# Design review: a nanobody against a Theionarchaea DUF835 protein

This site asks a binder to handle charged and greasy groups side by side. On a helical face of a DUF835 domain-containing protein from unclassified Theionarchaea, lysine, glutamate and histidine lie among tyrosine, valine and a neighboring strand's phenylalanine. A binder has to cover the nonpolar surface without stranding the polar groups.

Target sequence, possibly one domain of the protein: MVTIVNLVTQNGGIHSCVGYFSLGLLSLSVIGGFNLGKYFSQSEDDQDTEEYHLKTGNMYLVKGKNAERSYALFADVVDQNEGLLITRKSPHQIKAAYNLTSVTAFWLSQKEEENVLYPTQLHKLAYVISETVSNQKDPVILLDGIEYLIVHNRFEQVLKQLYIIREVLSRHGGILLIPLDPEAFSEKELGFLEKESVPI

Starting nanobody: QVQLQESGGGLVQAGGSLRLSCAVSGITVSSALMYWYRQAPGKQRELVAIITLEDITDYADSAKGRFTISRDNTKNTVYLQMDNLKPEDTAVYYCNAYGSFRDYWGQGTQVTVSS

This is the structural model for those sequences.
């Protein structure tokens, strides 16, 4: 699978990234100056190409049975010095699997370790995201574990925090990716989540 | 160096009121998440109240409607107004700040509510 991501800034600038996920290669491509179409036509018969248009200031729901698409997308577009990973999985294992060694990461877990966010600490979660958005230049953020948050909190409390985060993104820029399995939610819950975000 | 110092605890009869203060130095209370926790003898420390950087407040169910967290940015101080106190509110009350991805704790102040 070949993934093309176009990052659209609030000024209308476009940055293009290409992922080579289906070949087991993880690479970041040159923004703006690289002819990616010519490269693919020379080296691959596979016609399964995905293209994304991510605009800064937005929260994106990445729908799927598992989060692998979200991690691959995150790895393709993140500036690791300015990005943030919040994950249900072991951050060490994720960083190794996707070559994300420099990204700031928090483990969404009940473990007593450094850089752990407990699922009941919704205000800390929102603070960490808001600090990153406010202090970094157009950061890319992955929040993997929204189902886990809803298990440990009232849905309304989680939604309230997402509204706050949405407002911070709107004012400062940045991109938030939220993987979710639509089958884990009622249609009403999914409707509320989609109200403040862009499904992809 | 960050320091949090609680004051205002003491002995009070049930139905009474107390106001706790948390004087903070080394960080700005308007730039941190500010919390009150409490710990009764033989029990786990529990959250009582939160005030966010945006002055949004939240409370544990046991405190809701009786306790009010507030912040005075000019004095760099956080307060917990406790009304209609009950014997089960007896605990050591701790101020906590989360800023720059670190937790800072005060030493606590004793609140004792007699029946």
């Amino acid at each position: 699978m070949v993934t093309i991501v176009n990052l659209v800034t609030q000024n209308g600038g476009i940055h293009s990234c290409v992922g080579y996920f289906s070949l087991g290669l993880l690479s970041l491509s040159v923004i703006g100056g690289f002819n990616l179409g010519k490269y693919f036509s020379q080296s691959e018969d596979d016609q399964d190409t995905e293209e994304y248009h991510l605009k800064t200031g937005n929260m994106y729901l990445v729908k799927g049975k598992n989060a692998e698409r979200s991690y691959a997308l995150f790895a393709d577009v993140v500036d690791q010095n300015e990005g943030l990973l919040i994950t249900r999985k072991s951050p060490h294992q994720i960083k190794a699997a996707y070559n994300l060694t420099s990204v700031t990461a928090f483990w969404l877990s009940q473990k007593e370790e450094e850089n752990v966010l407990y699922p009941t600490q919704l205000h800390k979660l929102a603070y960490v995201i808001s600090e990153t958005v406010s202090n970094q230049k157009d950061p890319v953020i992955l929040l993997d574990g929204i189902e886990y948050l809803i298990v440990h909190n009232r849905f309304e409390q989680v939604l309230k925090q997402l509204y706050i985060i949405r407002e911070v993104l709107s004012r400062h820029g940045g991109i938030l990716l939220i993987p979710l399995d639509p089958e884990a939610f009622s249609e009403k819950e999914l409707g509320f989540l989609e109200k403040e975000s862009v499904p992809i | 160096q960050v320091q949090l110092q609680e004051s205002g605890g003491g002995l009070v009869q049930a139905g009474g009121s107390l106001r706790l203060s948390c004087a903070v130095s080394g960080i700005t209370v308007s730039s941190a998440l500010m919390y009150w926790y409490r710990q009764a003898p033989g029990k786990q420390r529990e959250l009582v109240a939160i005030i966010t950087l945006e002055d949004i407040t939240d409370y544990a169910d046991s405190a809701k409607g009786r306790f009010t967290i507030s912040r005075d940015n000019t004095k760099n101080t956080v307060y917990l107004q406790m009304d209609n106190l009950k014997p089960e509110d007896t605990a050591v009350y701790y101020c906590n700040a989360y800023g720059s991805f670190r937790d800072y704790w005060g030493q606590g102040t004793q609140v004792t509510v007699s029946s």

All structures and binding verdicts here come from computation, not experiment. Numbering is sequential along each chain, with no antibody scheme.

At the start, the nanobody's CDR loops gather around target H123, K124 and Y127, and binder D103 forms a salt bridge with K124. Each variant mutates the parent, meaning the best design so far, and is compared with it.

## 1. Y35→W

Binder Y35, in CDR1, rests against target K124. For the Y35→W variant, we'd expect binding to be much weaker than the parent's. The model finds no reliable docking arrangement, so new contacts cannot be read. The larger indole may not fit the space. Y35 stays.

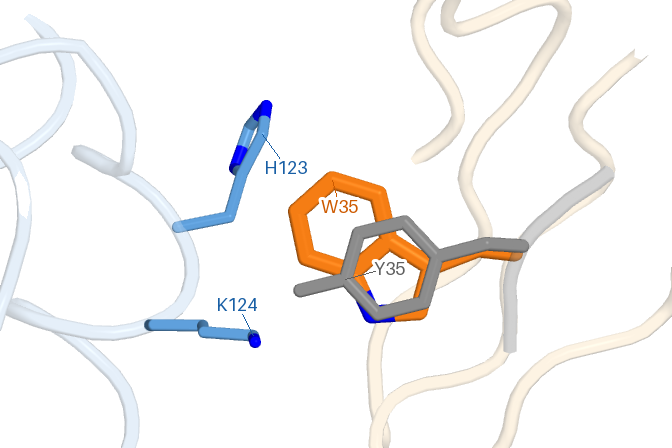
Y35→W beside target H123 and K124, with the old side chain gray, the new one orange and target residues blue. Each close-up shows one of several predicted models, with close polar atoms joined by dashes; only those that persist from model to model count as bonds in the text.

## 2. L53→H and Y98→F

L53 in CDR2 contacts target Y127, while Y98 in CDR3 contacts K124 and Y127. What this pair does to predicted binding is strengthen it.

H53 still meets Y127, and F98 adds target V128. Binder F101 trades Y127 for target T104, and the backbone of binder S100 loses its hydrogen bond to Y127. Dropping the hydroxyl at 98 may suit the nonpolar surface around V128, but neither mutation can be credited alone. Both are carried forward.

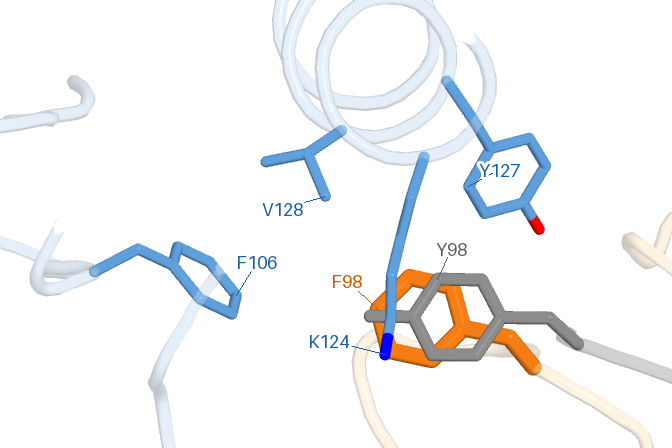
Y98→F with target F106, K124, Y127 and V128.

## 3. S31→T and I50→G

S31 in CDR1 hydrogen-bonds through its backbone to target Y127, and I50 in CDR2 contacts H123. Flag on this pair: a predicted affinity gain.

T31 only grazes Y127, and G50 has no lasting contact. Elsewhere, binder Y35 settles against K124, and framework Y37 meets target Y118 and hydrogen-bonds to Q121. Removing bulk at 50 may let the framework sit closer, though the two mutations are not separated. Both join the parent.

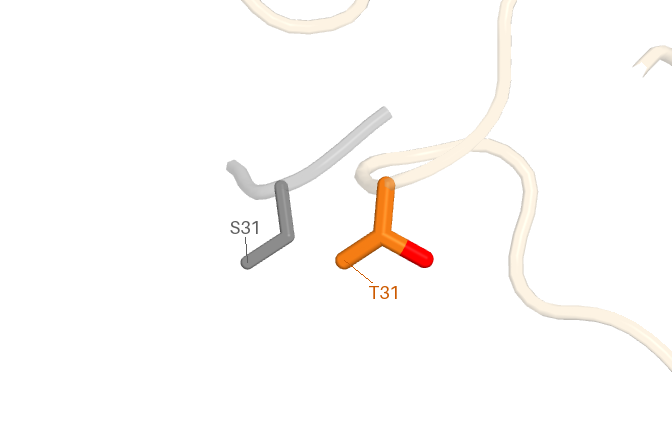
S31→T, with no target residue near enough to draw.

## 4. G99→R

G99 in CDR3 has no persistent contact with the target. For the G99→R variant, we'd expect binding to be stronger than the parent's. R99 merely brushes target Y127, so contacts do not explain the gain. Replacing a flexible glycine may steady the loop that carries F98 and F101. R99 is carried forward.

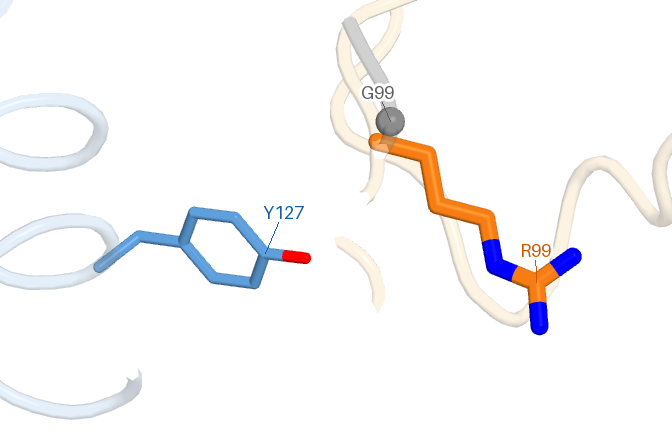
G99→R near target Y127.

## 5. F98→G

F98 in CDR3 lies against target F106, K124, Y127 and V128. What F98→G does to predicted binding is weaken it sharply. No dependable complex emerges. Glycine removes the whole ring and loosens the backbone, probably emptying the center of the nonpolar interface. F98 stays.

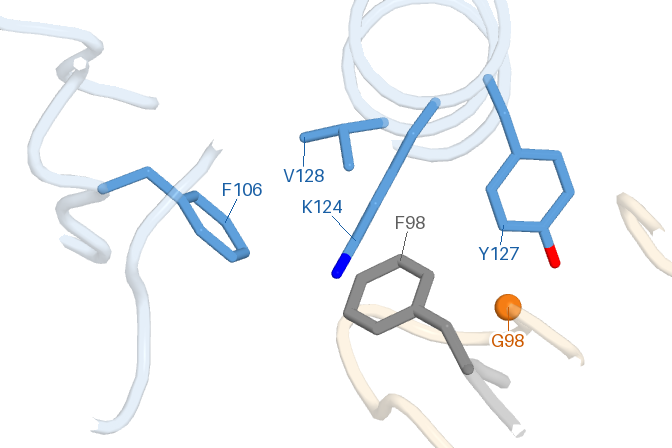
F98→G with target F106, K124, Y127 and V128.

## 6. F101→Y

F101 in CDR3 covers target T104, F106, V128 and E131. Flag on F101→Y: a predicted affinity loss.

Y101 keeps T104, F106 and V128, loses its packing against E131, and hydrogen-bonds to target T132 and Q136. The backbones of binder T31 and S100 also bond to Y127 and E131, respectively. These bonds may not repay the cost of pulling polar groups out of water or shifting the ring. F101 stays.

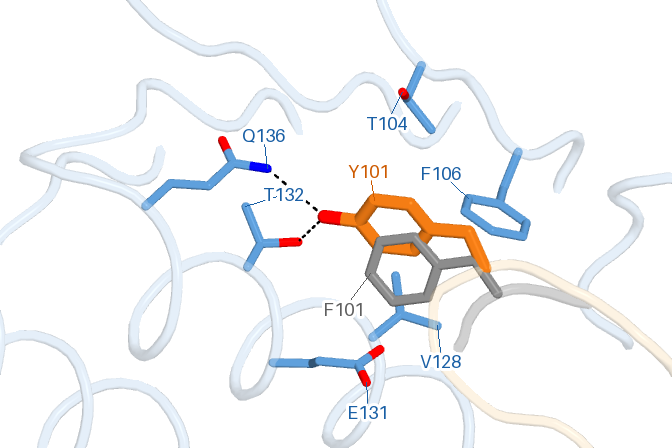
F101→Y with target T104, F106, V128, E131, T132 and Q136.

## 7. T57→I

T57 in CDR2 makes no lasting contact with the target. For the T57→I variant, we'd expect binding to be on par with the parent's. I57 also stays clear, which probably explains the tolerance. Neighboring D58 gains a hydrogen bond to target H123 without evident benefit. The parent is kept.

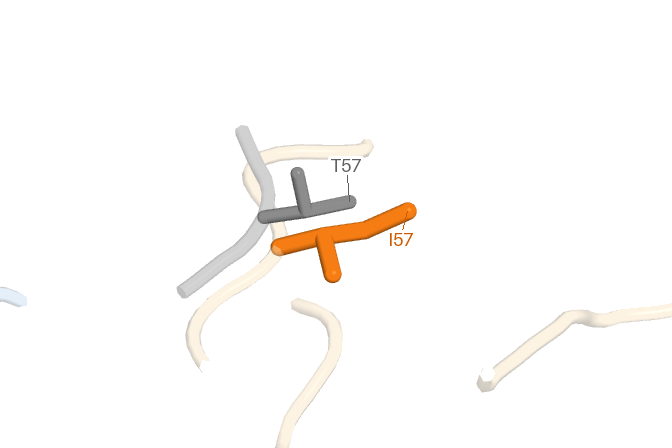
T57→I, with no target residue within drawing range.

## 8. T52→I and F98→I

T52 in CDR2 touches target H123, and F98 spans F106, K124, Y127 and V128. What these mutations do to predicted binding is weaken it greatly.

The model cannot place the nanobody with confidence. Branched isoleucine may be a poor substitute for a flat ring at 98, consistent with the glycine result, but extra bulk at 52 could also be responsible. Neither is kept.

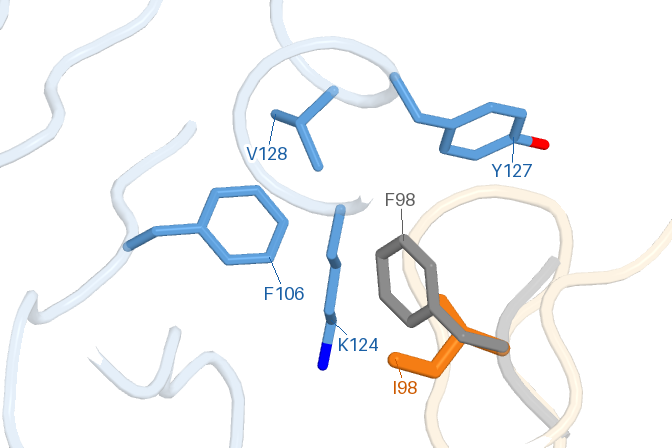
F98→I laid onto the parent's pose, with target F106, K124, Y127 and V128.

## 9. I56→V and F101→G

I56 in CDR2 leans on target H123, while F101 contacts T104, F106, V128 and E131. Flag on this pair: a predicted drop in affinity.

V56 still reaches H123, whereas G101 only skims target F106, N115 and E131. Loss of the ring's packing is the likelier cause, although the shorter side chain at 56 may contribute. The parent stands.

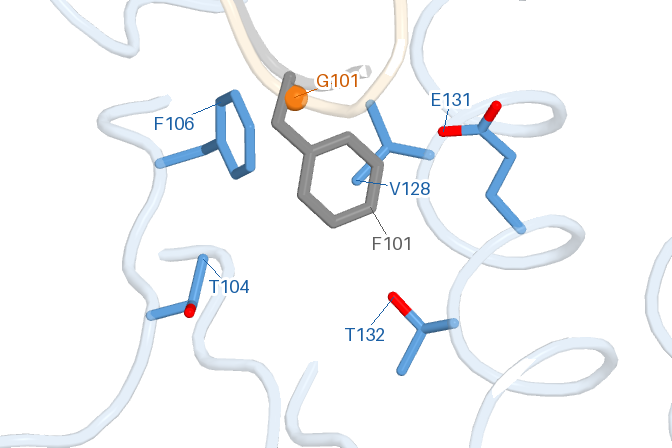
F101→G with target T104, F106, V128, E131 and T132.

## 10. Y35→F and R99→L

Y35 sits against target Q121 and K124, and R99 lightly touches Y127. For this variant, we'd expect binding to be about level with the parent's.

F35 keeps the same partners, and L99 remains marginal. Unless opposing effects cancel, neither the hydroxyl at 35 nor the charge at 99 matters much. The parent retains Y35 and R99.

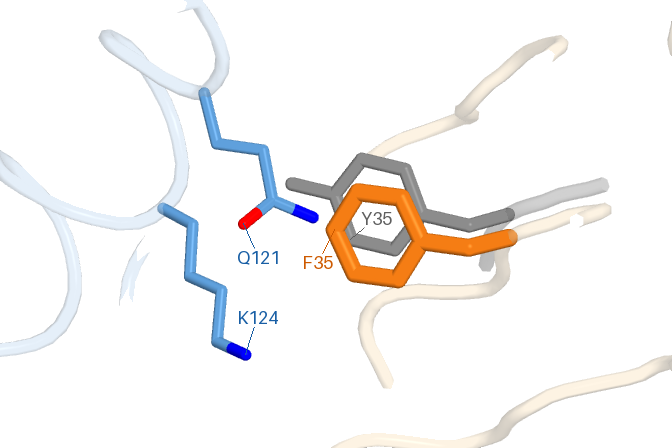
Y35→F with target Q121 and K124.

## 11. Y35→E and H53→Y

Y35 contacts target Q121 and K124, and H53 rests on Y127. What this pair does to predicted binding is weaken it severely.

No trustworthy pose results. Glutamate might seem a natural partner for K124, but it gives up the ring and may bury a poorly paired charge. The larger ring at 53 could also interfere. Both are discarded.

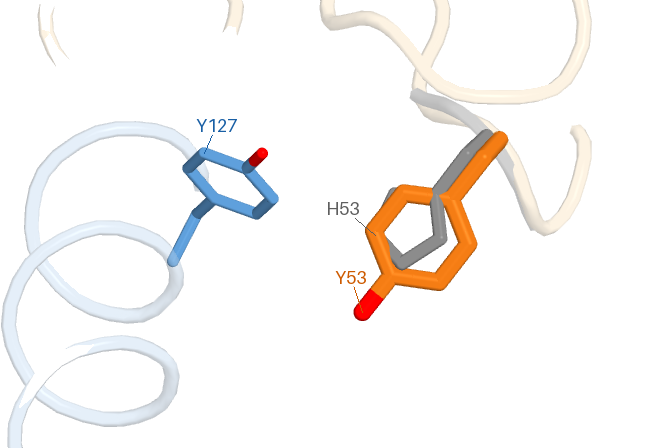
H53→Y laid onto the parent's pose, beside target Y127.

## 12. T28→S

T28 in CDR1 has no steady partner on the target. Flag on T28→S: probably no change in computed affinity. S28 is equally uninvolved, so the lost methyl group likely has no role in the interface. T28 stays.

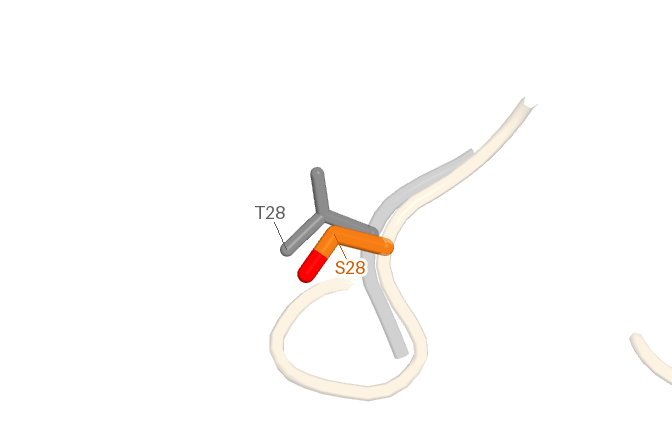
T28→S, with no target residue close enough to show.

## 13. D55→G

D55 in CDR2 does not consistently touch the target. For the D55→G variant, we'd expect binding to match the parent's. G55 makes no stable contact either, and the loop appears to tolerate both the lost charge and the added flexibility. The parent is unchanged.

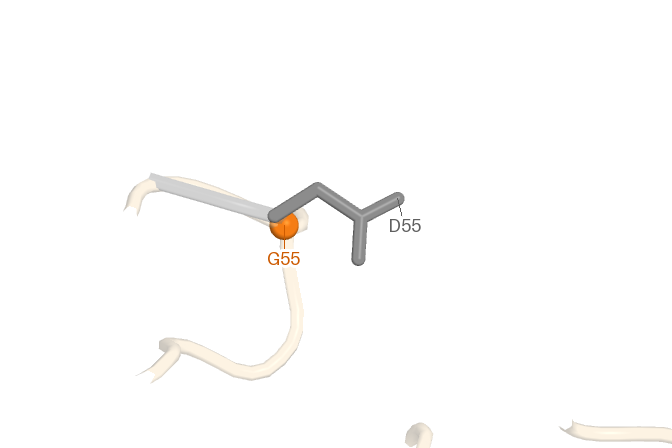
D55→G, with no target residue near enough to appear.

## 14. R99→Q

R99 in CDR3 just brushes target Y127. What R99→Q does to predicted binding is leave it essentially as is. Q99 touches Y127 just as lightly. With glutamine and, in a paired variant, leucine both standing in for arginine, the earlier gain probably comes from replacing glycine rather than adding charge. R99 stays.

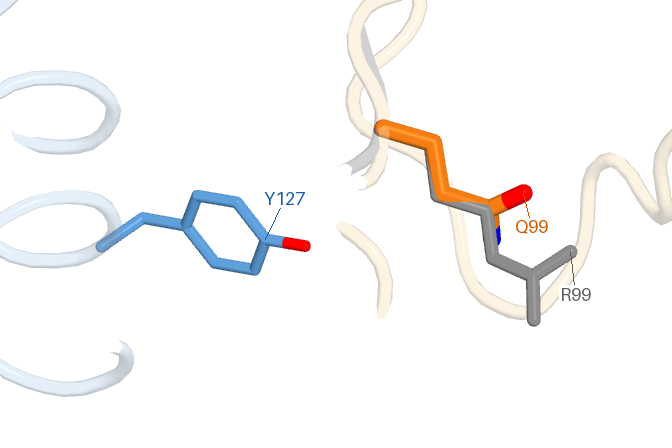
R99→Q near target Y127.

## 15. Y35→S and F101→M

Y35 lies against target Q121 and K124, and F101 against T104, F106, V128 and E131. Flag on this pair: a large predicted affinity loss.

The nanobody shifts. S35 hydrogen-bonds to target H123, which binder L33 and L47 now also touch, and M101 retains only F106 and V128. Framework Y37 loses target Y118, framework R45 loses E112, and binder K64 approaches the like-charged target R154. Either missing ring could unseat the binder, so the blame cannot be divided. The parent is kept.

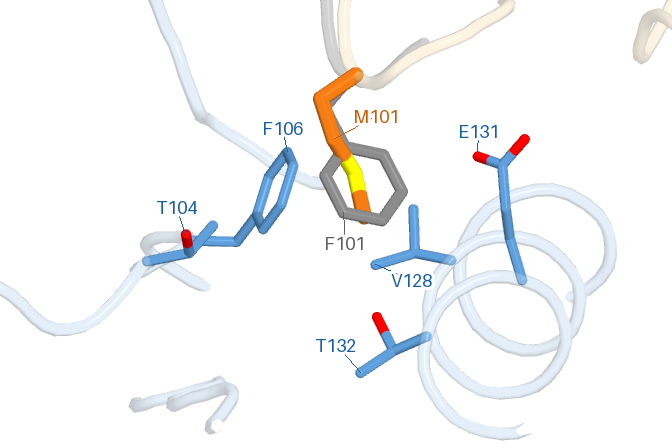
F101→M with target T104, F106, V128, E131 and T132.

## 16. T31→L

T31 in CDR1 makes only glancing contact with target Y127. For the T31→L variant, we'd expect binding to be similar to the parent's. L31 engages Y127 no further, suggesting that this side chain lies too far out for added hydrophobic bulk to help. T31 stays.

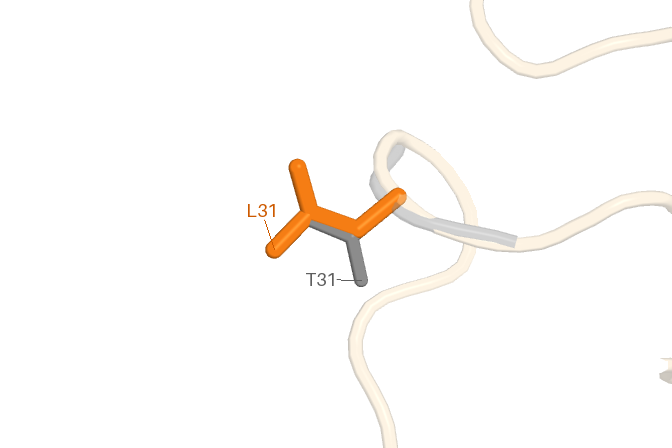
T31→L, with no target residue close enough to be drawn.

## 17. Y35→Q and D58→Q

Y35 contacts target Q121 and K124, while D58 in CDR2 grazes T120 and H123. What these mutations do to predicted binding is weaken it greatly.

The pose moves. Q35 hydrogen-bonds to H123, and Q58 bonds to both that histidine's side chain and the backbone of T120 and H123. Binder E54 gains a salt bridge with target R171, I56 meets target I164, and T31 bonds through its backbone to Y127. However, the framework again loses Y118 and E112. The resemblance to variant 15 points toward the missing ring at 35, though Q58 may share responsibility. Neither is kept.

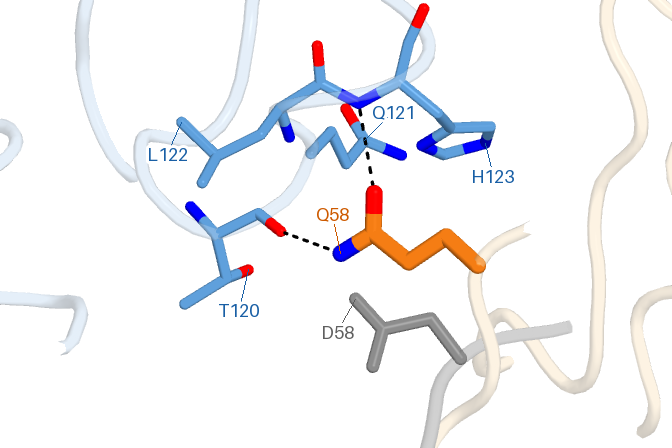
D58→Q with target T120, Q121, L122 and H123.

## The resulting design and what the site favors

The best design is variant 4, carrying S31→T, I50→G, L53→H, Y98→F and G99→R. It is predicted to bind far better than the starting nanobody, with a confidently modelled interface.

Final sequence: QVQLQESGGGLVQAGGSLRLSCAVSGITVSTALMYWYRQAPGKQRELVAGITHEDITDYADSAKGRFTISRDNTKNTVYLQMDNLKPEDTAVYYCNAFRSFRDYWGQGTQVTVSS

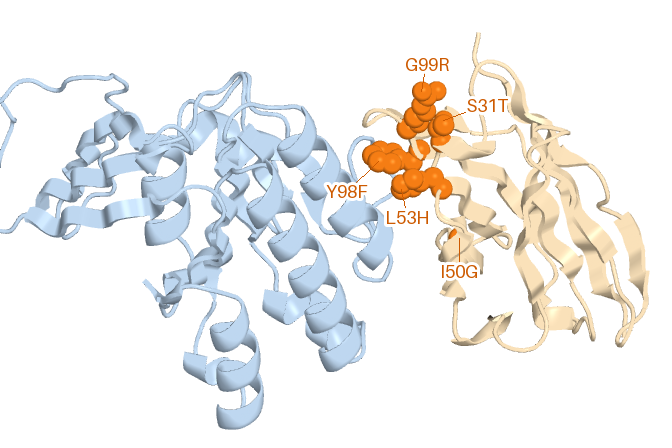
The final complex, with the target pale blue, the binder pale orange and side chains that differ from the start shown as orange spheres.

The predictions favor phenylalanine at binder positions 98 and 101, covering the target's nonpolar patch around F106 and V128. Position 35 appears to need a tyrosine-sized ring against target Q121 and K124, with the hydroxyl probably optional. Position 99 favors something other than glycine, with no evident need for charge.

Around this core, binder L33 and H53 meet target Y127, T52 and I56 meet H123, and D103 pairs with K124. The framework extends the interface, with Y37 and L47 at target Q121, Y37 also at Y118, and Q39 and R45 hydrogen-bonding to E112. Glycine at 50 may help that seating. These roles rest on modelled contacts and paired mutations, so they are less certain. The single substitutions at 28, 55 and 57, and leucine in place of T31, make little predicted difference.

The predictions argue against tryptophan at 35, glycine at 98 and tyrosine at 101. Paired variants also caution against nonaromatic residues at any of these positions. In these models, extra hydrogen bonds do not make up for disturbing well-fitted rings.